The binder covers a patch of a DUF982 domain-containing protein where helices flank a short loop. The helices offer arginines and hydrophobic side chains, while the loop presents an aspartate and exposed backbone. The binder is an antibody Fv, with its heavy chain marked HC and its light chain LC. Every structure and binding effect described here comes from computation, not from experiment.

Target sequence: MEVQSMLLNDVKWEKPVTISLQNGAPRIFNGVYEAFDFLQHEWPARGDRAHEQALRLCRASLMGDVAGEIARTAFVAASRQAHCLMEDKAEAPNTIAS

Starting design: VH: QVQLQESGPGLVKPSETLSLTCTVSGFSIKGKSWHWVRQAPGKGLEWLGVIFEVDLPSYNTPFTSRLTISVDTSKNQFSLKLSSVTAADTAVYYCARLRVSGIQHWGQGTLVTVSS VL: EIVLTQSPDFQSVTPKEKVTITCRASQSVRNNLHWYQQKPDQSPKLLIKHASELASGIPSRFSGSGSGTDFTLTINSLEAEDAATYYCQQQYSLPITFGQGTKLEIK

Predicted complex (target, then binder):
């Protein structure tokens, strides 16, 4: 996959976002570029307004109009709407013997 | 050479709608985010809201029921409507181009007075 | 909502002195904090971007520092034209917020 030439710097998040895929394999996103690429090419749902909003805000963030945390919030909202967001838990104490 | 200029009535009666337009020159409005900020006389700066691209607005919490920000790409303008105004809405209103590096382009500001 | 609290609200200072203005955020904004100068009847003017980067055309007597929650604007050797109100502003998250302002008066 070719990196878009308009991207000068990736925008990294303090707290990553984790997505559950079809087979339950987790996918971890550390920044806006990774999320934008996923929204653009691998998103499991279509025509969703939350998906379109996340795509626009992530693009705006990569272009320098929107802070990365604002794009993160939109990505989280879209992922929750699509029922693929893995909720952030402290130390993940509710998972298998951590 | 980006220039922003506010226009609209300087006097609005209570309970009516405050309506302002920002004309953008030297730069296409399309595909960018545009902001409104106000400042009551003798007070600090207050962010009102933004429109991301053509149809994605976000408003500051106190204004969510009264504020509409819209874009007219054919005129290279974006607008603010604030309904049900009171004297508390008397302020200088600025349009602004805000990026992650801050606001480098402000309009000149236009005073809107809400009075009978 | 991220609240920005500036200190002091007002300060009267002698020319040539060093002035320090602080801005405290209610939660981390990393370096997504900017400083503005506003003179009476004028639009605000960007001074410092990303906490510490001097904006174009701004004199070197201005500097900024900090990250996370605690930020400082410093003016070394004040000039008479520095009499103004100064605002910090964050855009780490929506809504975008400003500090309440610090008014500097120069004798």
């Amino acid at each position: 996959m070719e990196v878009q030439s308009m991207l000068l710097n990736d925008v990294k998040w303090e707290k990553p976002v984790t997505i559950s895929l079809q087979n339950g394999a987790p996918r971890i996103f550390n920044g806006v570029y990774e999320a934008f690429d996923f929204l653009q090419h691998e998103w499991p749902a279509r025509g969703d307004r939350a998906h379109e909003q996340a795509l626009r805000l992530c693009r705006a963030s990569l272009m320098g109009d929107v802070a990365g945390e604002i794009a993160r919030t939109a990505f989280v909202a879209a992922s929750r709407q699509a029922h693929c967001l893995m909720e952030d838990k402290a130390e993940a104490p509710n998972t298998i013997a951590s | 050479q980006v220039q922003l200029q506010e226009s609209g009535p300087g006097l609005v009666k209570p309970s009516e709608t405050l309506s302002l337009t920002c004309t953008v020159s030297g730069f296409s409005i399309k595909g960018k985010s545009w902001h409104w900020v106000r400042q009551a006389p003798g007070k600090g700066l207050e962010w009102l809201g933004v429109i991301f691209e053509v149809d994605l607005p976000s408003y500051n919490t106190p204004f969510t029921s009264r504020l509409t920000i819209s874009v007219d790409t054919s005129k290279n303008q974006f607008s603010l409507k604030l309904s049900s105004v009171t004297a508390a809405d008397t302020a200088v209103y600025y349009c602004a181009r805000l990026r992650v590096s801050g606001i480098q382009h402000w309009g000149q500001g236009t005073l809107v007075t809400v009075s009978s | 909502e991220i609240v920005l609290t500036q200190s002091p609200d007002f300060q009267s200072v002698t020319p040539k002195e060093k002035v320090t203005i602080t801005c405290r955020a209610s939660q981390s904004v990393r370096n997504n904090l900017h400083w503005y100068q506003q003179k009476p009847d004028q639009s605000p003017k960007l001074l410092i971007k990303h906490a510490s980067e001097l904006a174009s055309g701004i004199p070197s007597r201005f500097s900024g520092s900090g990250s996370g929650t605690d930020f400082t604007l410093t003016i070394n050797s004040l000039e008479a034209e520095d009499a103004a109100t100064y605002y910090c502003q964050q855009q780490y998250s929506l809504p975008i917020t400003f500090g309440q302002g610090t008014k500097l008066e120069i004798k």

Numbering runs sequentially along each chain and follows no antibody scheme. Each candidate is made from, and compared with, the best design so far, called the baseline.

## Candidate 1: HC L56D

The complex between the target and the HC L56D variant is predicted to be less tight than the baseline complex. In CDR-H2, HC L56 rests against target Q53, R56 and L57. Aspartate might seem a good partner for the arginine, but it gives up the nonpolar surface that probably suits this spot. The variant cannot be placed reliably on the target, and leucine stays.

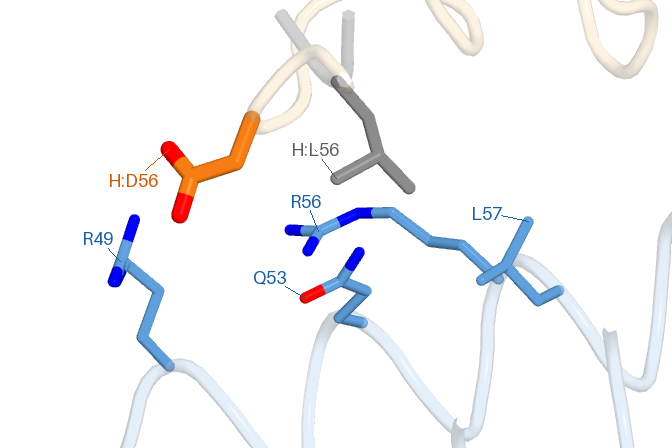
HC L56D near target R49, Q53, R56 and L57, with the old side chain in gray, the new one in orange and target residues in blue. Throughout, dashed lines are the polar contacts of just the one model drawn; the discussion ignores those that don't recur across predictions.

## Candidate 2: HC K32H

Bearing HC K32H, the binder is predicted to bind the target less strongly. HC K32, in CDR-H1, only grazes target D65, and the variant has no dependable pose, so contacts explain little. Losing a positive charge near the aspartate may matter. Lysine is retained.

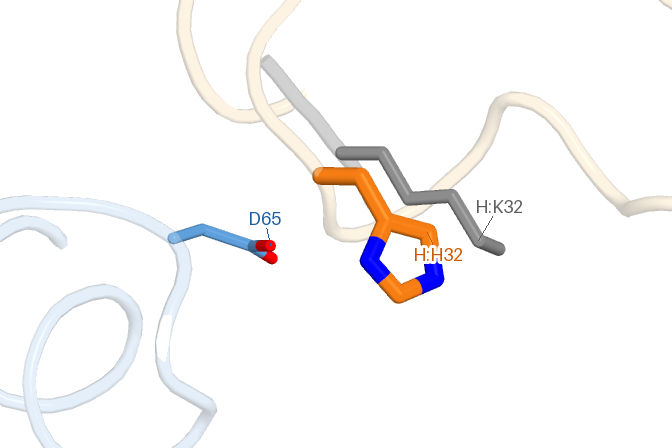
HC K32H beside target D65.

## Candidate 3: HC S33R

Carrying HC S33R, the design is expected to be a weaker binder than the baseline. HC S33, also in CDR-H1, hydrogen-bonds through its backbone to target D65. The variant's contacts are uncertain, but arginine may be too bulky here despite its complementary charge. Serine remains.

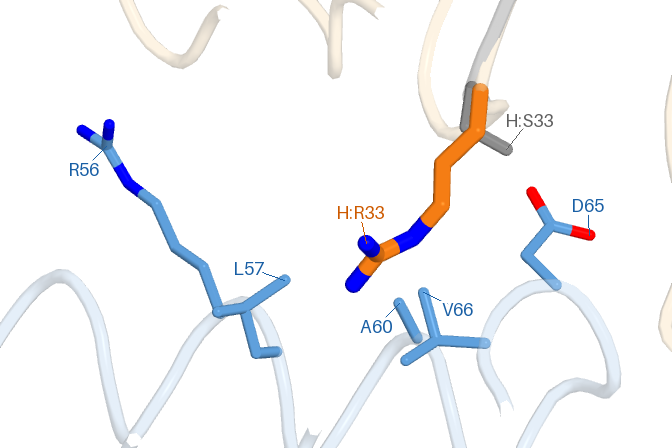
HC S33R laid onto the earlier design's pose, with target R56, L57, A60, D65 and V66.

## Candidate 4: HC S33G + LC S28R

The HC S33G + LC S28R complex is modelled as about as tight as the baseline. Glycine keeps the backbone bond to target D65, and the new CDR-L1 arginine forms a salt bridge with target E14, where serine had no lasting contact. Meanwhile HC F52 trades target V66 for A60, and HC E53 loses its packing against target R56 and its bridge to R59. Gains and losses may cancel, and neither substitution is kept.

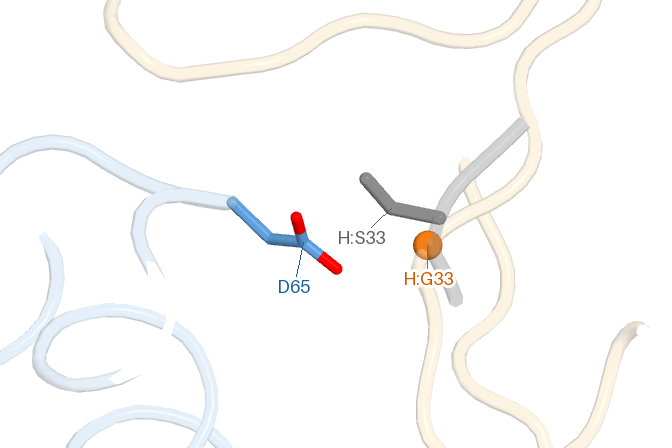
HC S33G beside target D65.

## Candidate 5: HC S33Y + LC R30W + LC Y92W + LC L94F

With HC S33Y + LC R30W + LC Y92W + LC L94F, the binder is computed to bind less strongly. The original residues meet target D65, E14, E69 and I70, respectively. Larger aromatic rings could bury more surface or crowd the interface, but no trustworthy pose emerges and no single substitution can be blamed. The set is dropped.

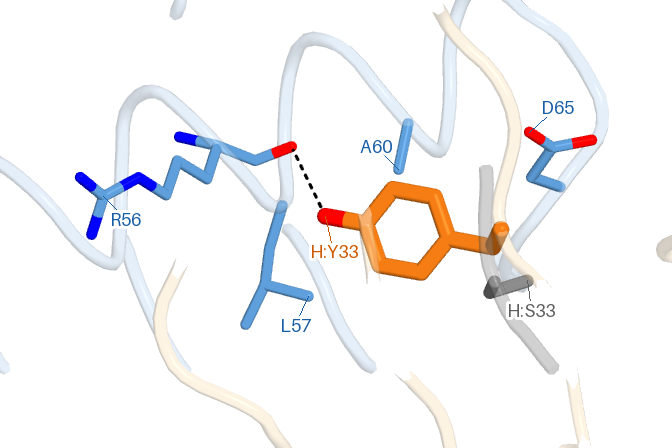
HC S33Y with target R56, L57, A60 and D65.

## Candidate 6: LC N32Y

Carrying LC N32Y, the design is predicted to be a stronger binder than the baseline. The CDR-L1 asparagine hardly reaches target A67, whereas tyrosine packs against it. The ring probably helps by covering this small nonpolar side chain. This candidate becomes the baseline.

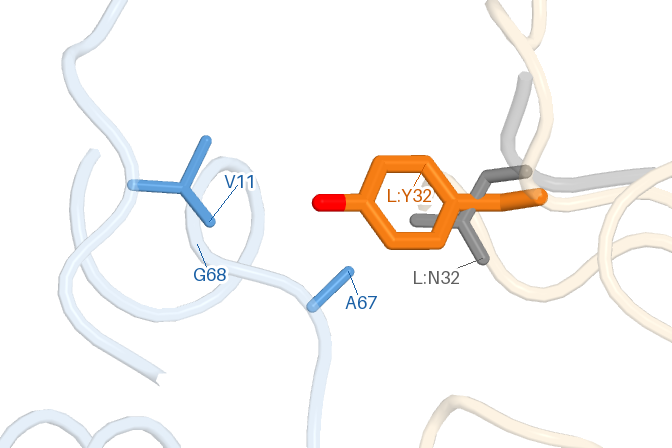
LC N32Y with target V11, A67 and G68.

## Candidate 7: LC R30D

The LC R30D complex is predicted to hold about as tightly as the baseline. In CDR-L1, arginine lies against target E14 and forms a salt bridge with it, while aspartate puts a like charge nearby. The contacts do not explain why this reversal is tolerated. The baseline keeps arginine.

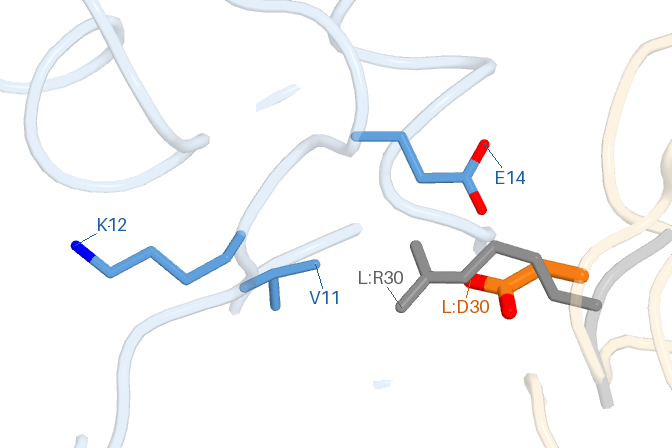
LC R30D with target V11, K12 and E14.

## Candidate 8: HC S33T + HC D55P + HC L56I + LC Y32F

Bearing HC S33T + HC D55P + HC L56I + LC Y32F, the binder is expected to bind less strongly. In the baseline, HC S33 hydrogen-bonds to target D65, HC D55 pairs with target R56, HC L56 contacts target Q53 and R56, and LC Y32 covers target A67. Proline removes a charge and restricts the backbone, while the other changes look milder. Without a reliable pose their effects cannot be separated, and none is kept.

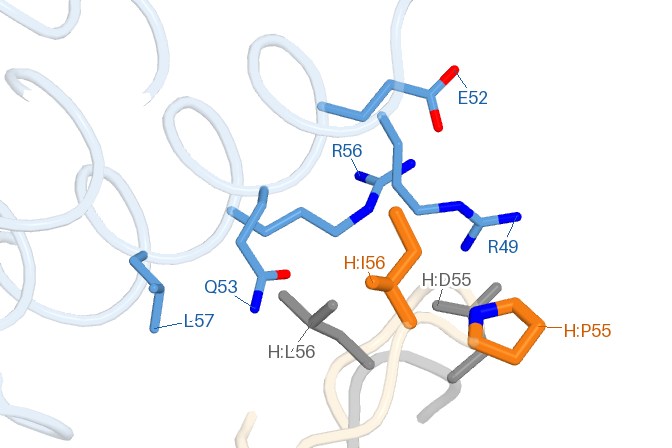
HC L56I + HC D55P with target R49, E52, Q53, R56 and L57.

## Candidate 9: HC E53W + HC R97D

Carrying HC E53W + HC R97D, the design is predicted to be a far weaker binder. HC E53 forms salt bridges with target R56 and R59, and HC R97, in CDR-H3, pairs with target D65. Neither replacement can preserve those pairings, and the new aspartate may repel target D65. This is an inference, since the variant's placement is unresolved. Both substitutions are discarded.

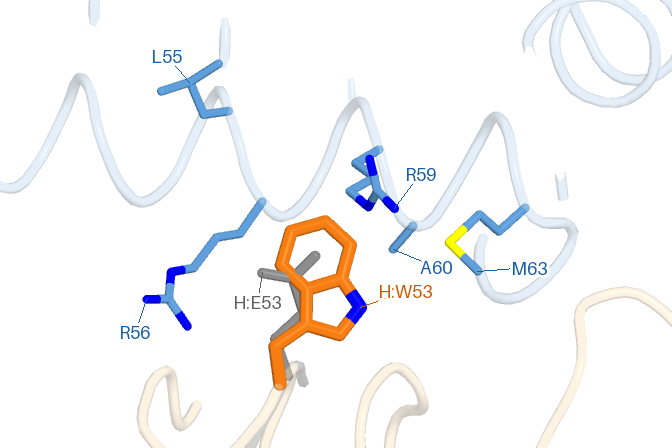
HC E53W with target L55, R56, R59, A60 and M63.

## Candidate 10: LC Q91A

The LC Q91A complex is computed to be about as tight as the baseline. The CDR-L3 glutamine only brushes target A67 and I70, and alanine still brushes A67, so this side chain appears to contribute little. Elsewhere, the bridge from HC D55 to target R56 disappears without an evident net cost. The baseline is unchanged.

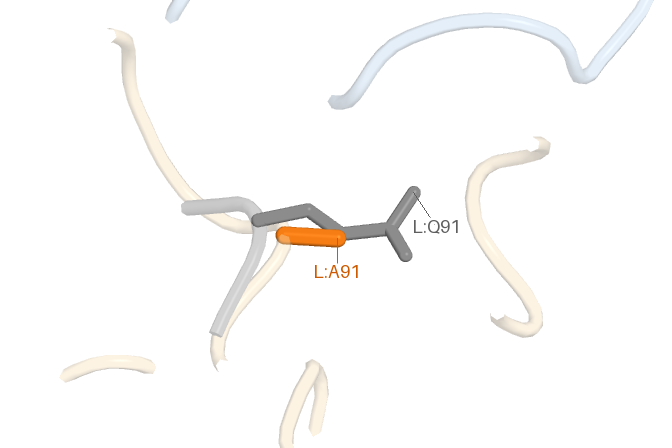
LC Q91A, with no target residue close enough to be drawn.

## Candidate 11: HC R99G

Bearing HC R99G, the binder is predicted to bind less strongly. This CDR-H3 arginine hydrogen-bonds to the backbone of target M63, lies against G64 and forms a salt bridge with D65. Glycine scarcely meets that loop. New contacts from HC V100 to target D65 and from LC Y92 to target E69 apparently fail to compensate, and glycine is not adopted.

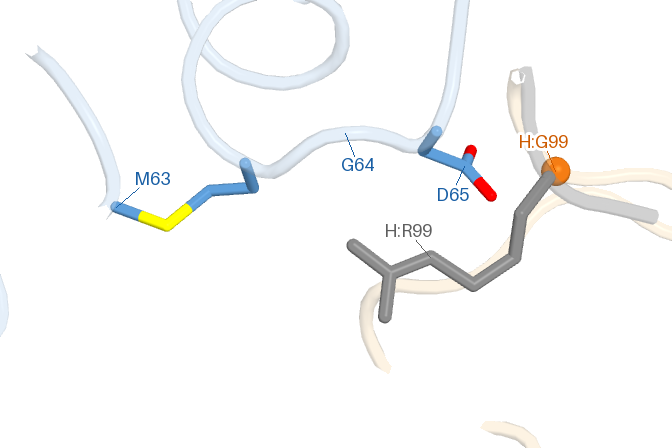
HC R99G with target M63, G64 and D65.

## Candidate 12: HC L56F

Carrying HC L56F, the design is expected to be a stronger binder than the baseline. Phenylalanine keeps leucine's contacts with target Q53 and R56 and extends to E52, while HC F52 gains packing against target A60. Taken with the aspartate result, this suggests that the position prefers nonpolar surface. HC L56F joins LC N32Y in the baseline.

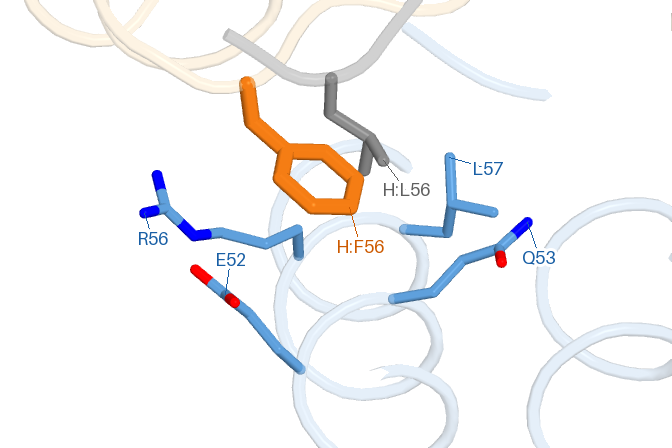
HC L56F with target E52, Q53, R56 and L57.

## Candidate 13: LC Y32N + LC L94F

The LC Y32N + LC L94F complex is predicted to be tighter than the baseline. Restoring asparagine gives up most of the contact with target A67, and HC F56 loses target E52. In CDR-L3, however, phenylalanine spans target V66 and I70, where leucine met only I70. Since tyrosine was favored over asparagine earlier, LC L94F is the likelier source of the gain, though it is not tested alone. Both changes carry forward.

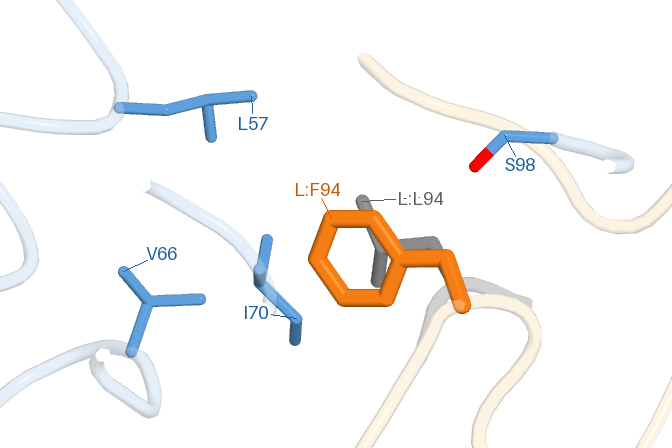
LC L94F with target L57, V66, I70 and S98.

## Candidate 14: HC F56L + HC S58F + HC R99Q + LC Q91A

With HC F56L + HC S58F + HC R99Q + LC Q91A, the binder is modelled as binding more strongly. The restored HC L56 adds target L57 to its contacts with Q53 and R56. HC F58 also settles against target L57, where serine made no stable contact. HC Q99 replaces arginine's loop contacts with a hydrogen bond and packing at target D65, while LC A91 stays marginal.

Elsewhere, the HC F52 backbone bonds to target R56, LC R30 bonds to the backbone of target N9, and HC V100 trades target V66 for A67. Better burial of target L57 is a plausible benefit, but the credit belongs to the whole set, which becomes the baseline.

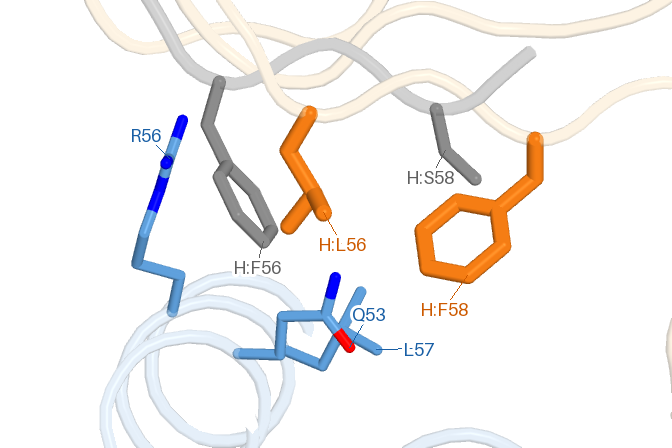
HC F56L + HC S58F with target Q53, R56 and L57.

## Candidate 15: HC V100P

Carrying HC V100P, the design is predicted to be a far weaker binder. The CDR-H3 valine packs against target G64 and A67 and makes a backbone-to-backbone hydrogen bond with G64. Proline touches the loop from G64 to A67, but it has no amide hydrogen, and that bond disappears. HC Q99 shifts from target D65 to the G64 backbone, and HC F52 loses its bond to target R56. Broader packing apparently cannot replace these hydrogen bonds, so valine stays.

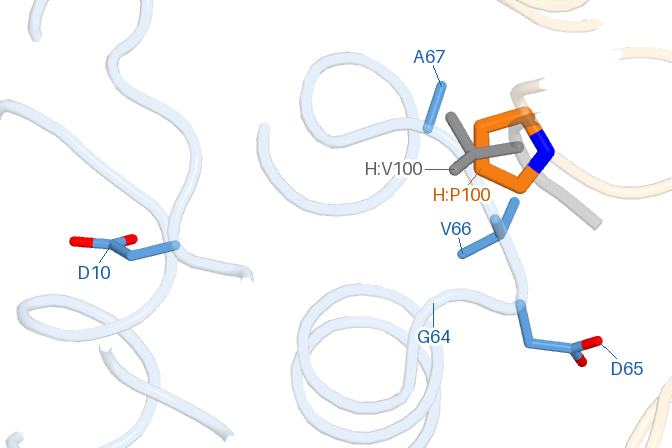
HC V100P with target D10, G64, D65, V66 and A67.

## Candidate 16: HC F52W

The HC F52W complex is computed to be much less tight than the baseline. In CDR-H2, phenylalanine nestles among target L57, A60 and V66, with its backbone bonded to R56. Tryptophan retains only A60, and the hydrogen bonds from HC Q99 to target D65 and from LC R30 to target N9 also vanish. The larger ring probably fits poorly and disturbs the wider interface. Phenylalanine is retained.

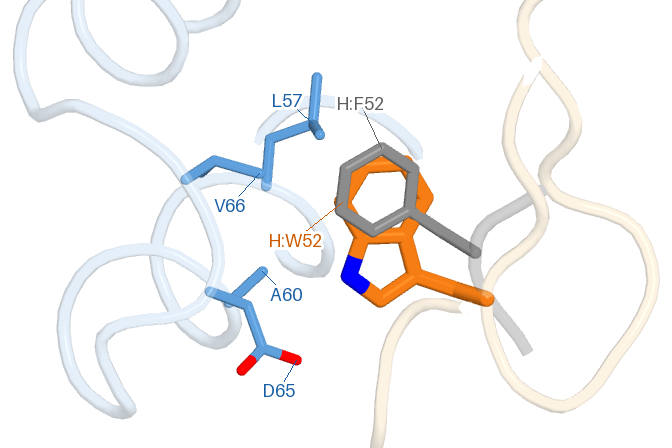
HC F52W with target L57, A60, D65 and V66.

## Candidate 17: HC E53W + HC V54D

Bearing HC E53W + HC V54D, the binder is expected to bind less strongly. Tryptophan exchanges the salt bridge to target R56 for packing against R56, R59 and A60, while aspartate loses valine's faint contact with R56. HC F52 also loses its bond to target R56, and HC L56 leaves target L57. The new packing seems not to repay these losses, although either substitution could be responsible. Neither is kept.

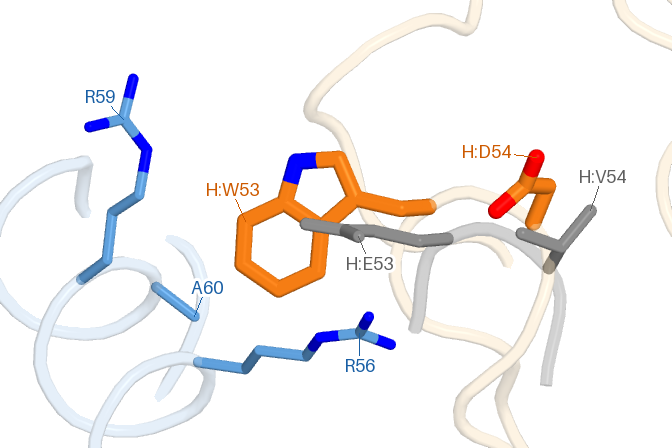
HC E53W + HC V54D with target R56, R59 and A60.

## Candidate 18: HC E53Q

Carrying HC E53Q, the design is predicted to bind about as well as the baseline. Glutamine gives up the salt bridge to target R56 but packs against it and hydrogen-bonds to its side chain and backbone. These contacts may offset both the lost charge and the lost bond from HC F52 to that arginine. The baseline keeps glutamate.

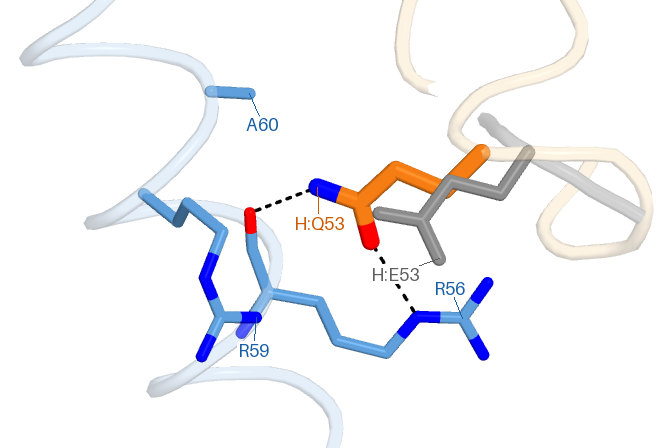
HC E53Q with target R56, R59 and A60.

## The final design

The best design overall is candidate 14, which is predicted to bind far better than the start. It differs from the start by HC S58F + HC R99Q + LC Q91A + LC L94F, and its interface is modelled with confidence.

Final sequence: VH: QVQLQESGPGLVKPSETLSLTCTVSGFSIKGKSWHWVRQAPGKGLEWLGVIFEVDLPFYNTPFTSRLTISVDTSKNQFSLKLSSVTAADTAVYYCARLQVSGIQHWGQGTLVTVSS VL: EIVLTQSPDFQSVTPKEKVTITCRASQSVRNNLHWYQQKPDQSPKLLIKHASELASGIPSRFSGSGSGTDFTLTINSLEAEDAATYYCQQAYSFPITFGQGTKLEIK

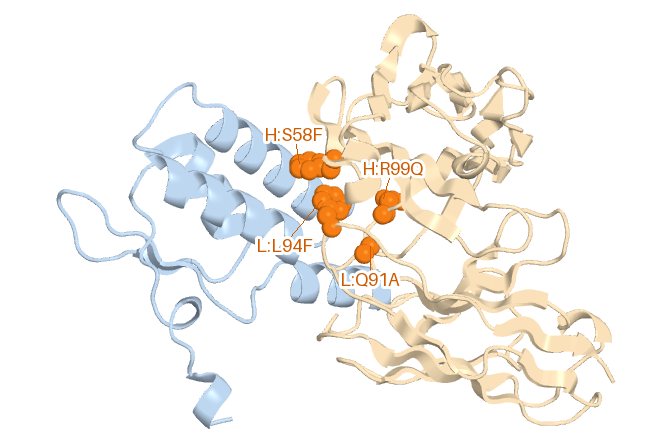
The whole final complex, with the target in pale blue, the binder in pale orange and side chains that differ from the start as orange spheres.

## What this target wants

The predictions favor well-fitted nonpolar cover over target L57, A60, V66 and I70. Phenylalanine suits HC 52, and it appears at HC 58 and LC 94 in improved combinations. HC 56 takes leucine or phenylalanine. Tyrosine at LC 32 can help by covering target A67, though the best design does without it.

They also favor polar partners for target D65 and R56. HC S33, R97 and Q99 surround the aspartate, while the HC V100 backbone holds neighboring target G64. HC E53 and D55 face the arginine, and glutamine serves about equally well at HC 53. The charge at LC 30 and the side chain at LC 91 seem to matter less.

The changes to avoid, by these predictions, are proline at HC 100, tryptophan at HC 52, and the combined replacement of HC E53 with tryptophan and HC R97 with aspartate. Smaller penalties follow from aspartate at HC 56, histidine at HC 32, glycine at HC 99 and a bulky side chain such as arginine at HC 33.